An arginine perched on a helix, with a glutamate right beside it, was the most distinctive residue of this site on a DUF3303 domain-containing protein from Paenibacillus. The binder was a 119-residue nanobody. All structures and binding effects here were inferred by computation, and none was observed experimentally.

Target sequence: MYACMMEYRIEDKHREEYLDWLRQLAETHPQAILYEGTDQHGLFVEVWPASTAEEAQRIQDAARAGAAPWRELTVWTGGKINAWSFRRLT

Starting nanobody: QVQLVESGGGLVQPGGSLRLSCAASGFTFDDFTMYWVRQAPGKGPEWLSHMRFKGNTKKYTDSVKGRFTISRDNAKNTLYLQMNSLKPDDTAVYYCVADPFEEIGLSYWGQGTQVTVSS

The two are predicted to dock like this:
Amino acid sequence: MYACMMEYRIEDKHREEYLDWLRQLAETHPQAILYEGTDQHGLFVEVWPASTAEEAQRIQDAARAGAAPWRELTVWTGGKINAWSFRRLT
Amino acid sequence: QVQLVESGGGLVQPGGSLRLSCAASGFTFDDFTMYWVRQAPGKGPEWLSHMRFKGNTKKYTDSVKGRFTISRDNAKNTLYLQMNSLKPDDTAVYYCVADPFEEIGLSYWGQGTQVTVSS
């Protein structure tokens, strides 16, 4: 079991549109686990489960490149999307 | 097969207007976010505007805000960019880009249409 984890910041001026995009993301990819930071304003985290290391890497590469579905997200984040791949230990 | 074909480019004087069209086939707009992107000689691609068809969102980069208007005709599967008050700095190849929400990492690009703004 693997995952790709990504984080980014959304300024308040983009929040309404971002949440609308996030809703569509959740509908289309219900496996993604989506979080908003409670300690840092405007911080968001996406956790994408993956069956293989290769799948997690493909998700990481797409997010870092601003490919679909994350291209619209690059507009709001100014291209500052951090992404990493992980192997589950438990 | 997804195809995107841009048209409507050409030569125009500063202050002029052009309307670009992007005819799409092989998909319907419901599942895609559509973009206008331009590339000037010797520069990287610049995002200009996009339109998400669910939620009816329209967005513009600051350099074109107030001058360019994105719109769509879903019955014709066609995306438009109305460009007013054109400046020499707007000279570029203009591309239509389609990003599917369901297919991670895929993007479809048209061949581009040249816009030249010159006295």
């Amino acid at each position: 079991m693997y995952a790709c984890m990504m984080e980014y910041r959304i300024e308040d001026k983009h929040r309404e549109e971002y949440l609308d995009w996030l809703r569509q993301l959740a509908e289309t990819h219900p496996q993604a686990i989506l979080y908003e930071g409670t300690d840092q304003h405007g911080l968001f985290v996406e956790v994408w489960p993956a069956s293989t290391a290769e799948e997690a890497q493909r998700i990481q590469d797409a997010a870092r490149a601003g490919a679909a579905p994350w291209r619209e997200l690059t507009v709001w984040t100014g291209g500052k999307i951090n992404a990493w791949s992980f192997r589950r230990l438990t | 097969q997804v195809q995107l074909v841009e048209s409507g480019g050409g030569l125009v004087q500063p202050g002029g207007s052009l309307r670009l069209s992007c005819a799409a086939s092989g998909f319907t707009f419901d599942d895609f976010t559509m973009y206008w992107v331009r590339q000037a000689p010797g520069k990287g691609p610049e995002w200009l505007s996009h339109m998400r068809f669910k939620g009816n969102t329209k967005k513009y980069t600051d350099s074109v805000k107030g001058r360019f208007t994105i719109s769509r005709d879903n019955a014709k599967n066609t995306l438009y960019l109305q460009m007013n008050s054109l400046k020499p700095d707007d000279t570029a190849v203009y591309y239509c880009v389609a990003d599917p929400f369901e297919e991670i990492g895929l993007s479809y690009w048209g061949q581009g249409t040249q816009v030249t703004v010159s006295s």

Numbering runs sequentially along each chain, with no antibody scheme. That arginine was the target's R71, and its neighbour was E72. The site also included a helix running from E17 to T28, loop residues H29 and A68 to W70, and W48 on a strand. Each round mutated the working design, meaning the best nanobody so far, and was compared with it.

## Round 1: positions 35, 55 and 103

Y35→S + G55→V + E103→M left predicted binding essentially unchanged, so the starting design stayed. In CDR1, Y35 had rested against the target's R71 and hydrogen-bonded to the E72 backbone, whereas serine only grazed R71. The binder's T33 picked up contacts with E72, perhaps compensating, while its R52 lost a salt bridge to the target's D20. Positions 55 and 103 made little contact either way.

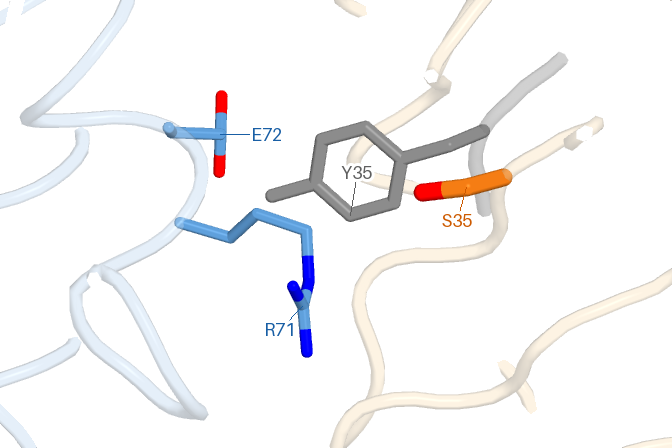
Y35→S near R71 and E72, with the old side chain gray, the new one orange and target residues blue. Throughout, dashed lines are the polar contacts of just the one model drawn; only those that persist from model to model count as bonds in the text.

## Round 2: positions 101 to 103

With F101→I + E102→L + E103→T, predicted affinity hardly moved, and nothing was kept. In CDR3, F101 had spread across the target's W21, Q24, L25, T28 and P69. Isoleucine retained only T28 and a backbone hydrogen bond to H29, while L102 still leaned on T28. The binder's F53 settled against Q24 and T28, possibly covering for the missing ring.

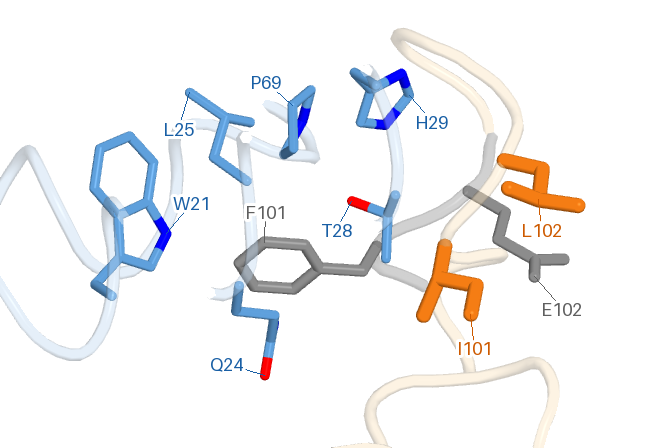
F101→I + E102→L beside the target's W21, Q24, L25, T28, H29 and P69.

## Round 3: positions 100, 102 and 105

P100→D + E102→F + G105→A was predicted to bind better and became the working design. F102 lay on the target's T28, as the glutamate had, and added a backbone hydrogen bond to H29. A105 preserved glycine's backbone bond to the target's A68, and D100 only brushed that loop. Alanine may have stiffened CDR3, but these small contact changes did not single out a cause.

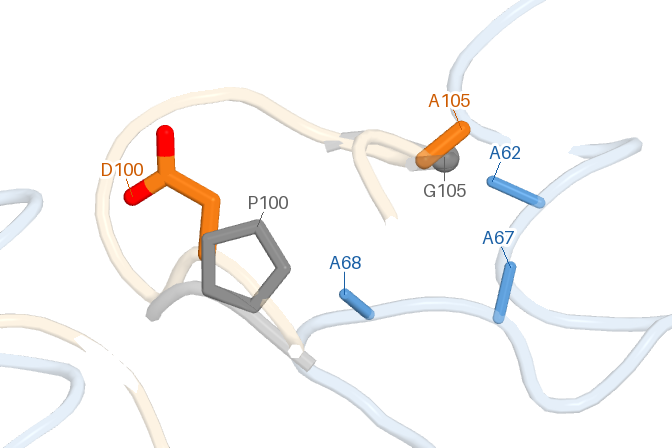
G105→A + P100→D near the target's A62, A67 and A68.

## Round 4: positions 55 and 101

Predicted affinity rose with G55→T + F101→W, and both were carried forward. Tryptophan kept the phenylalanine's contacts, extended onto the target's H29 and hydrogen-bonded to T28, although the binder's F102 lost its backbone bond. A larger ring with an NH donor plausibly suited this partly greasy, partly polar patch. T55 merely skimmed the target's Q24, but its share could not be separated.

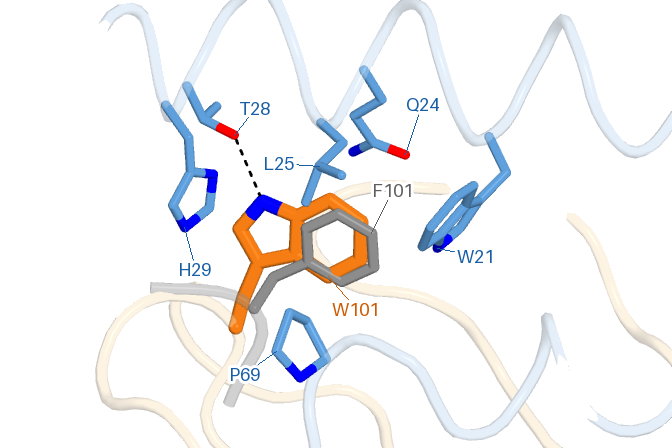
F101→W among the target's W21, Q24, L25, T28, H29 and P69.

## Round 5: positions 101 and 104

W101→L + I104→V sharply reduced predicted binding and was discarded. Leucine lost the ring's broad packing, leaving a backbone bond to the target's T28. I104 had nestled against the target's W48, I59 and W70, and the shorter valine lost W48 while gaining a backbone bond to R58. Shrinking both side chains probably left too little hydrophobic surface buried.

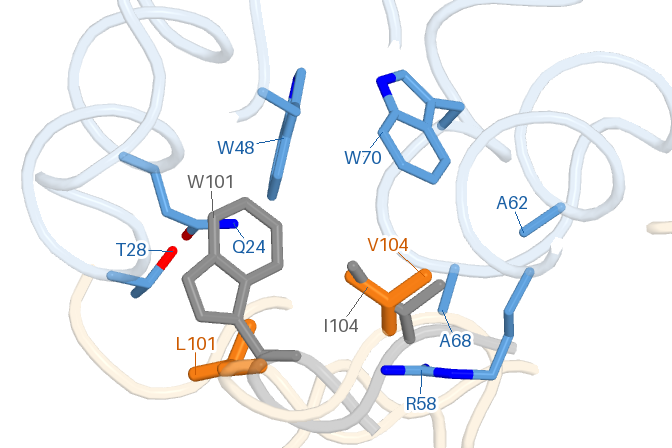
I104→V + W101→L with the target's Q24, T28, W48, R58 and W70.

## Round 6: positions 35 and 52

Y35→D + R52→Q was predicted to bind far worse and was dropped. No reliable pose emerged, so only the old contacts offered clues. In CDR2, R52 had bridged the target's D20 and E72, lain against W21 and hydrogen-bonded to Q24. Removing that positive charge while placing an acid near E72 probably made a poor electrostatic match.

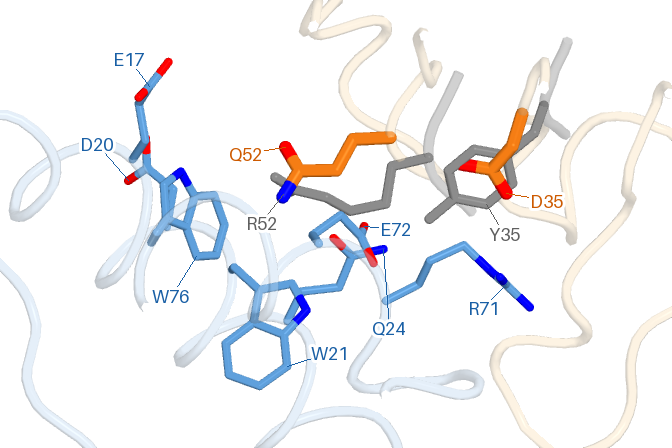
R52→Q + Y35→D near the target's D20, W21, Q24, R71 and E72.

## Round 7: positions 50 and 52

Predicted affinity fell with H50→N + R52→N, so the working design stood. H50 had hydrogen-bonded to the target's E72, which asparagine scarcely reached. N52 held on to Q24 but lost both salt bridges and the W21 contact. The binder's K54 and K59 found the target's E27 and E72, respectively, apparently without making up for the short, neutral replacements.

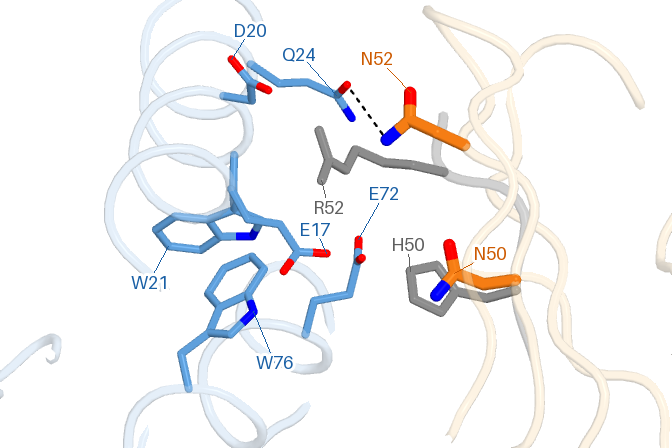
R52→N + H50→N facing the target's D20, W21, Q24 and E72.

## Round 8: positions 52, 53 and 107

R52→Q + F53→Q + S107→D brought a large drop in predicted affinity and was rejected. Q52 managed just a hydrogen bond to the target's E72, and Q53 gave up the phenylalanine's hold on Q24 and T28. D107 turned serine's hydrogen bond with the target's R71 into a salt bridge, but any benefit seemed outweighed by the CDR2 losses.

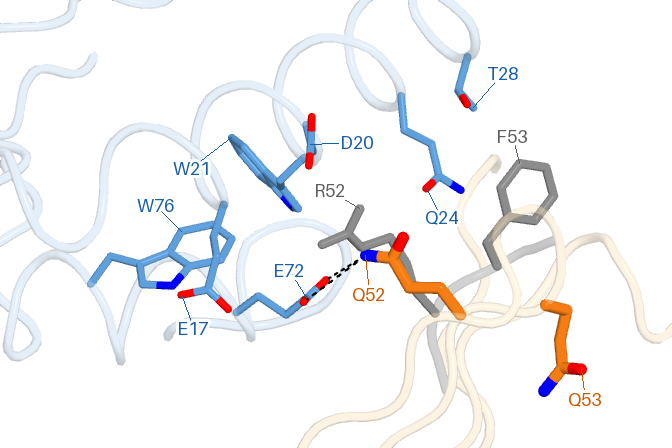
R52→Q + F53→Q near the target's D20, W21, Q24, T28 and E72.

## Round 9: positions 99 and 107

Predicted binding was greatly reduced by D99→A + S107→D, and neither was kept. D99 in CDR3 had formed a salt bridge with the target's R71 and sat against A68. Both new residues made only glancing contact with A68, and neither engaged R71. Moving the acid along the loop appeared to deprive the arginine of its partners.

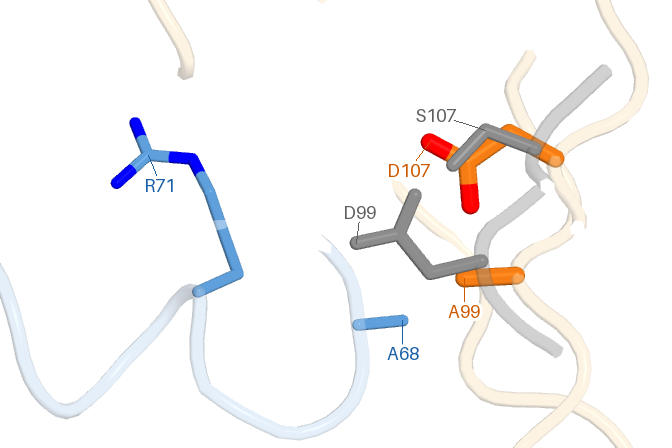
D99→A + S107→D beside the target's A68 and R71.

## Round 10: positions 53 and 107

The F53→K + S107→Y variant was predicted to bind much worse and was set aside. It had no trustworthy pose. Lysine replaced a ring lying on the target's Q24 and T28, and bulky tyrosine replaced a small hydrogen-bonding partner of R71. Crowding near R71 was one possibility, but the cause stayed unresolved.

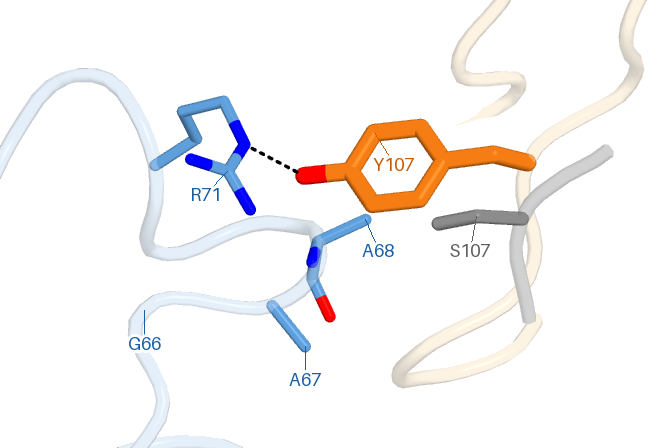
S107→Y near the target's G66, A67, A68 and R71.

## Round 11: positions 102 and 103

F102→L + E103→T made no real difference to predicted binding, and the working design remained. Leucine covered the target's T28 much as phenylalanine had, suggesting that this contact did not need a ring. Position 103 had no lasting contact with either side chain.

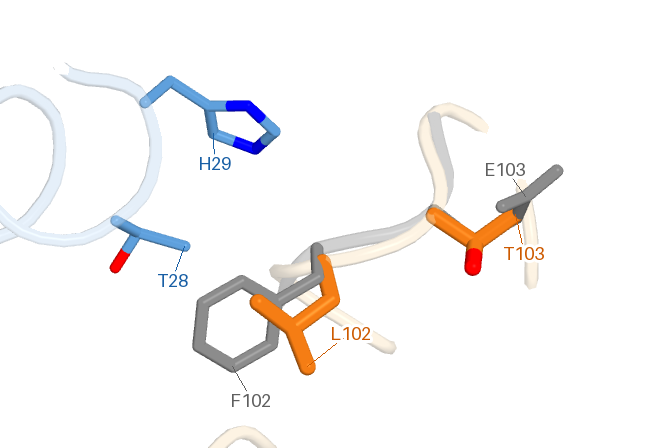
F102→L + E103→T next to the target's T28 and H29.

## Round 12: positions 101 and 104

With W101→V + I104→K, predicted affinity fell steeply, and the pair was discarded. The complex could not be modelled with confidence. Valine was presumably too small to span the tryptophan's patch, while lysine brought a charge to the position that had faced the target's hydrophobic W48, I59 and W70.

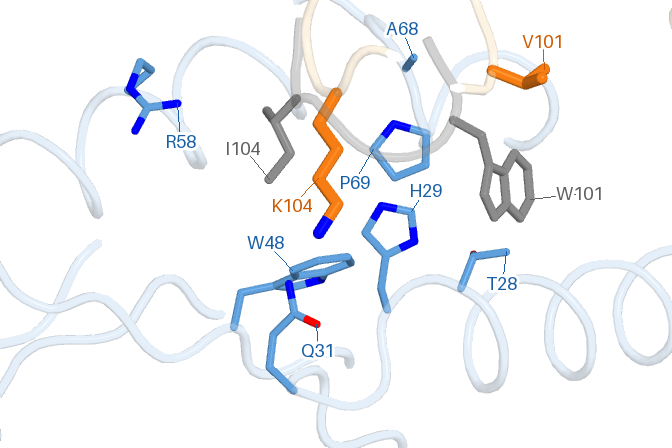
W101→V + I104→K near the target's T28, H29, W48, R58 and P69.

## Round 13: positions 53 and 102

Predicted binding was about the same after F53→W + F102→T, which was not adopted. W53 lost steady contact with the target, and T102 left T28 to graze H29. The binder's K54 gained contact with the target's Q24 and a salt bridge to E27. Either that compensated, or the two phenylalanines had contributed little.

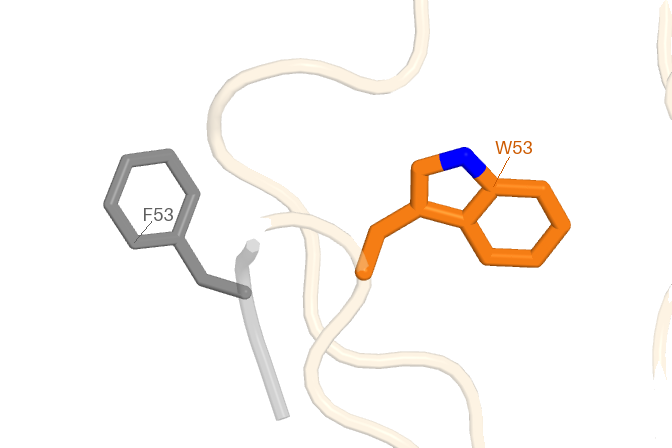
F53→W, with the old binder laid onto the new pose and no target residue close enough to draw.

## Round 14: positions 99 and 107

D99→S + S107→E was predicted to bind far worse and went no further. S99 lost the target's R71 and only brushed A68. Unlike the aspartate in round 9, E107 did form a salt bridge with R71. This suggested that the placement of the acid mattered, with position 107 a poor substitute for 99.

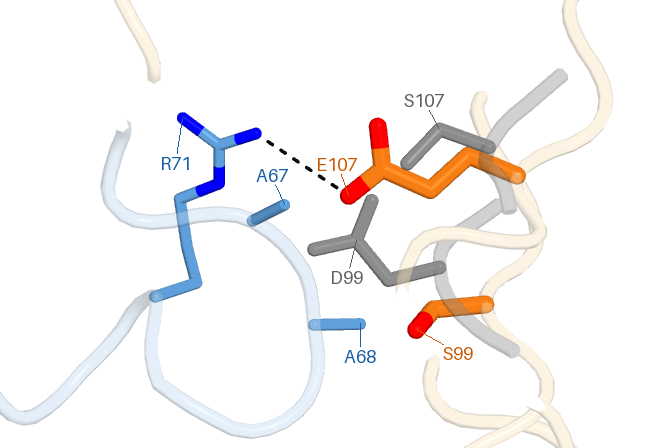
S107→E + D99→S around the target's A67, A68 and R71.

## Round 15: positions 101 and 102

W101→I + F102→Y lowered predicted affinity and was not retained. Isoleucine touched only the target's T28, giving up the rest of the tryptophan's footprint. Y102 stayed on T28 and added a backbone bond to H29. Since position 102 had tolerated other changes, the lost tryptophan was the likelier cause, even though isoleucine had matched phenylalanine in round 2's background.

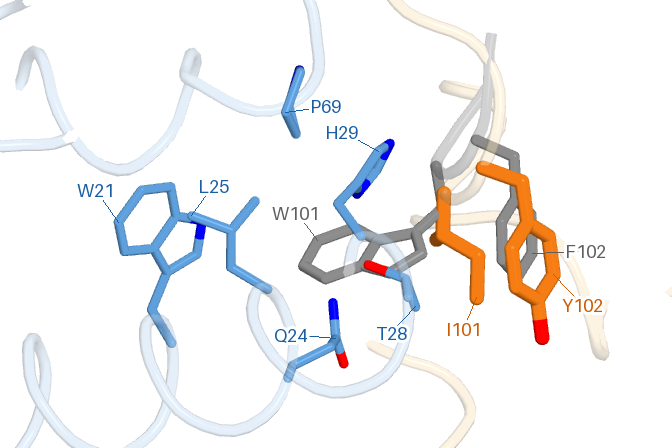
W101→I + F102→Y against the target's W21, Q24, L25, T28, H29 and P69.

## Round 16: positions 35 and 101

For Y35→E + W101→Y, predicted binding was much reduced, and the working design held. No dependable pose was found. As in round 6, an acid at 35 may have been repelled by the target's E72. Tyrosine at 101 also offered a smaller ring with a differently placed donor, so either mutation could have been responsible.

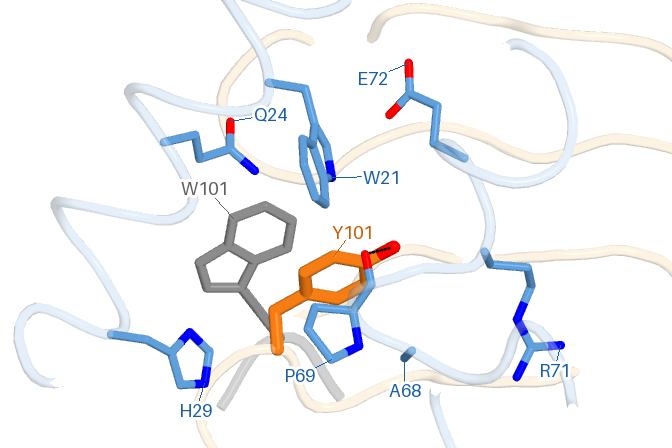
W101→Y near the target's W21, Q24, H29 and P69.

## Round 17: positions 102 and 104

F102→Q + I104→L left predicted affinity roughly level and was not carried forward. Q102 made only faint contact with the target's T28 and H29. L104 kept W48, I59 and W70 and also reached H29 and P69, though the binder's F53 and D99 each lost some contact. The hydrophobic patch seemed to accept either isomer.

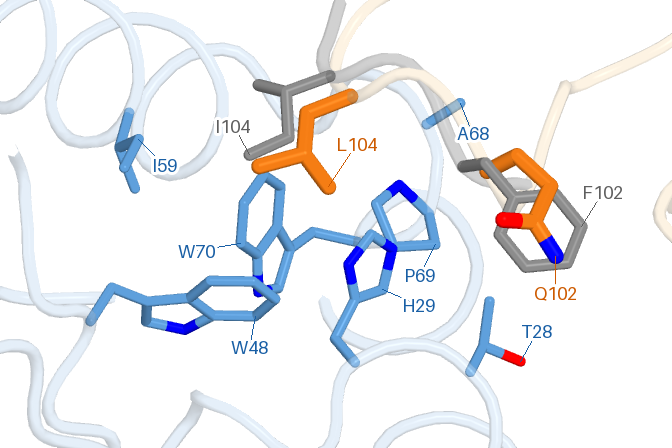
I104→L + F102→Q with the target's T28, H29, W48, I59, P69 and W70.

## Round 18: positions 35 and 57

Predicted binding was improved by Y35→F + T57→K, giving a new working design. F35 rested on the target's R71 just as tyrosine had. In CDR2, T57 had made no steady contact, whereas K57 formed a salt bridge with the target's D20. An extra positive charge facing this acidic stretch was a plausible explanation, though neither mutation was tested alone.

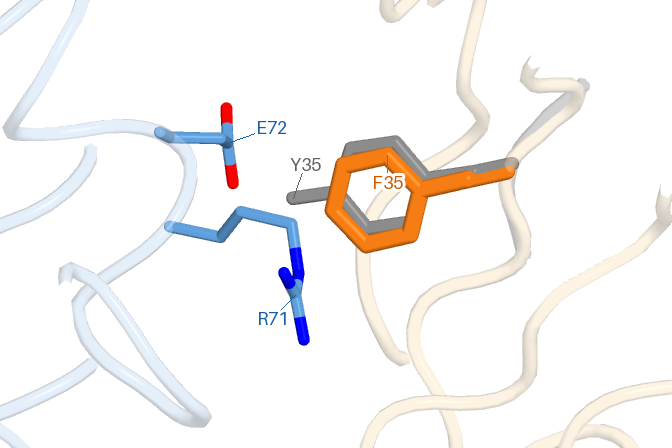
Y35→F beside the target's R71 and E72.

## Round 19: positions 35, 59 and 107

F35→Y + K59→A + S107→D was predicted to bind worse, so all three were dropped. Y35 hydrogen-bonded to the target's E72 backbone, and D107 paired with R71. A59, however, lost the lysine's salt bridge to the target's E17. That loss may have outweighed the new bonds, although an acid at 107 could itself have been unfavorable.

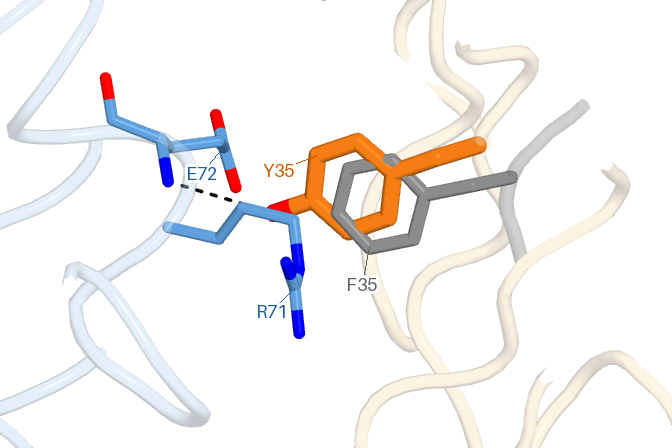
F35→Y near the target's R71 and E72.

## The final design

The best design came from round 18 and was predicted to bind far better than the start, with a confidently modelled interface. It carried Y35→F + G55→T + T57→K + P100→D + F101→W + E102→F + G105→A.

Final nanobody: QVQLVESGGGLVQPGGSLRLSCAASGFTFDDFTMFWVRQAPGKGPEWLSHMRFKTNKKKYTDSVKGRFTISRDNAKNTLYLQMNSLKPDDTAVYYCVADDWFEIALSYWGQGTQVTVSS

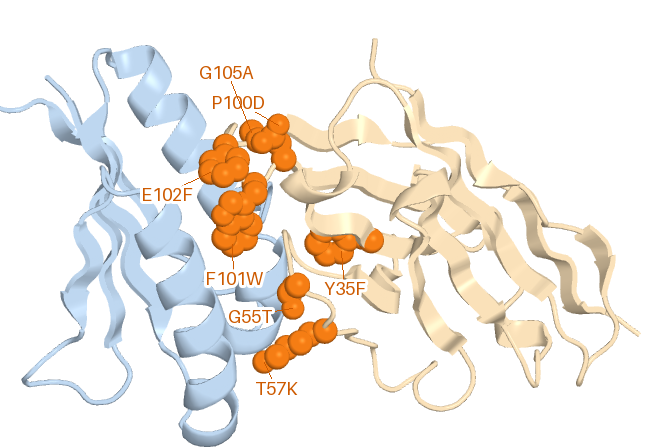
The whole final complex, with the target pale blue, the binder pale orange and side chains that differ from the start as orange spheres.

## What this target wanted

Because mutations always came in groups, these preferences were inferences. The predictions favored a large aromatic at binder position 101, ideally tryptophan, lying across the target's W21, Q24, L25, T28 and H29. At 104 they favored isoleucine or leucine against the target's W48, I59 and W70.

The target's acidic E17, D20 and E72 were best met by a positively charged CDR2, with R52 central, K57 and K59 alongside, and H50 hydrogen-bonding to E72. The target's R71 was best served by aspartate at 99, a small serine at 107 and an uncharged residue at 35, where phenylalanine joined framework W47 against the arginine. Binder positions 102 and 103 were permissive.

The changes to avoid, going by the predictions, were neutralizing R52, moving the acid from 99 to 107, placing an acid at 35, and shrinking W101, especially together with a smaller or charged residue at 104.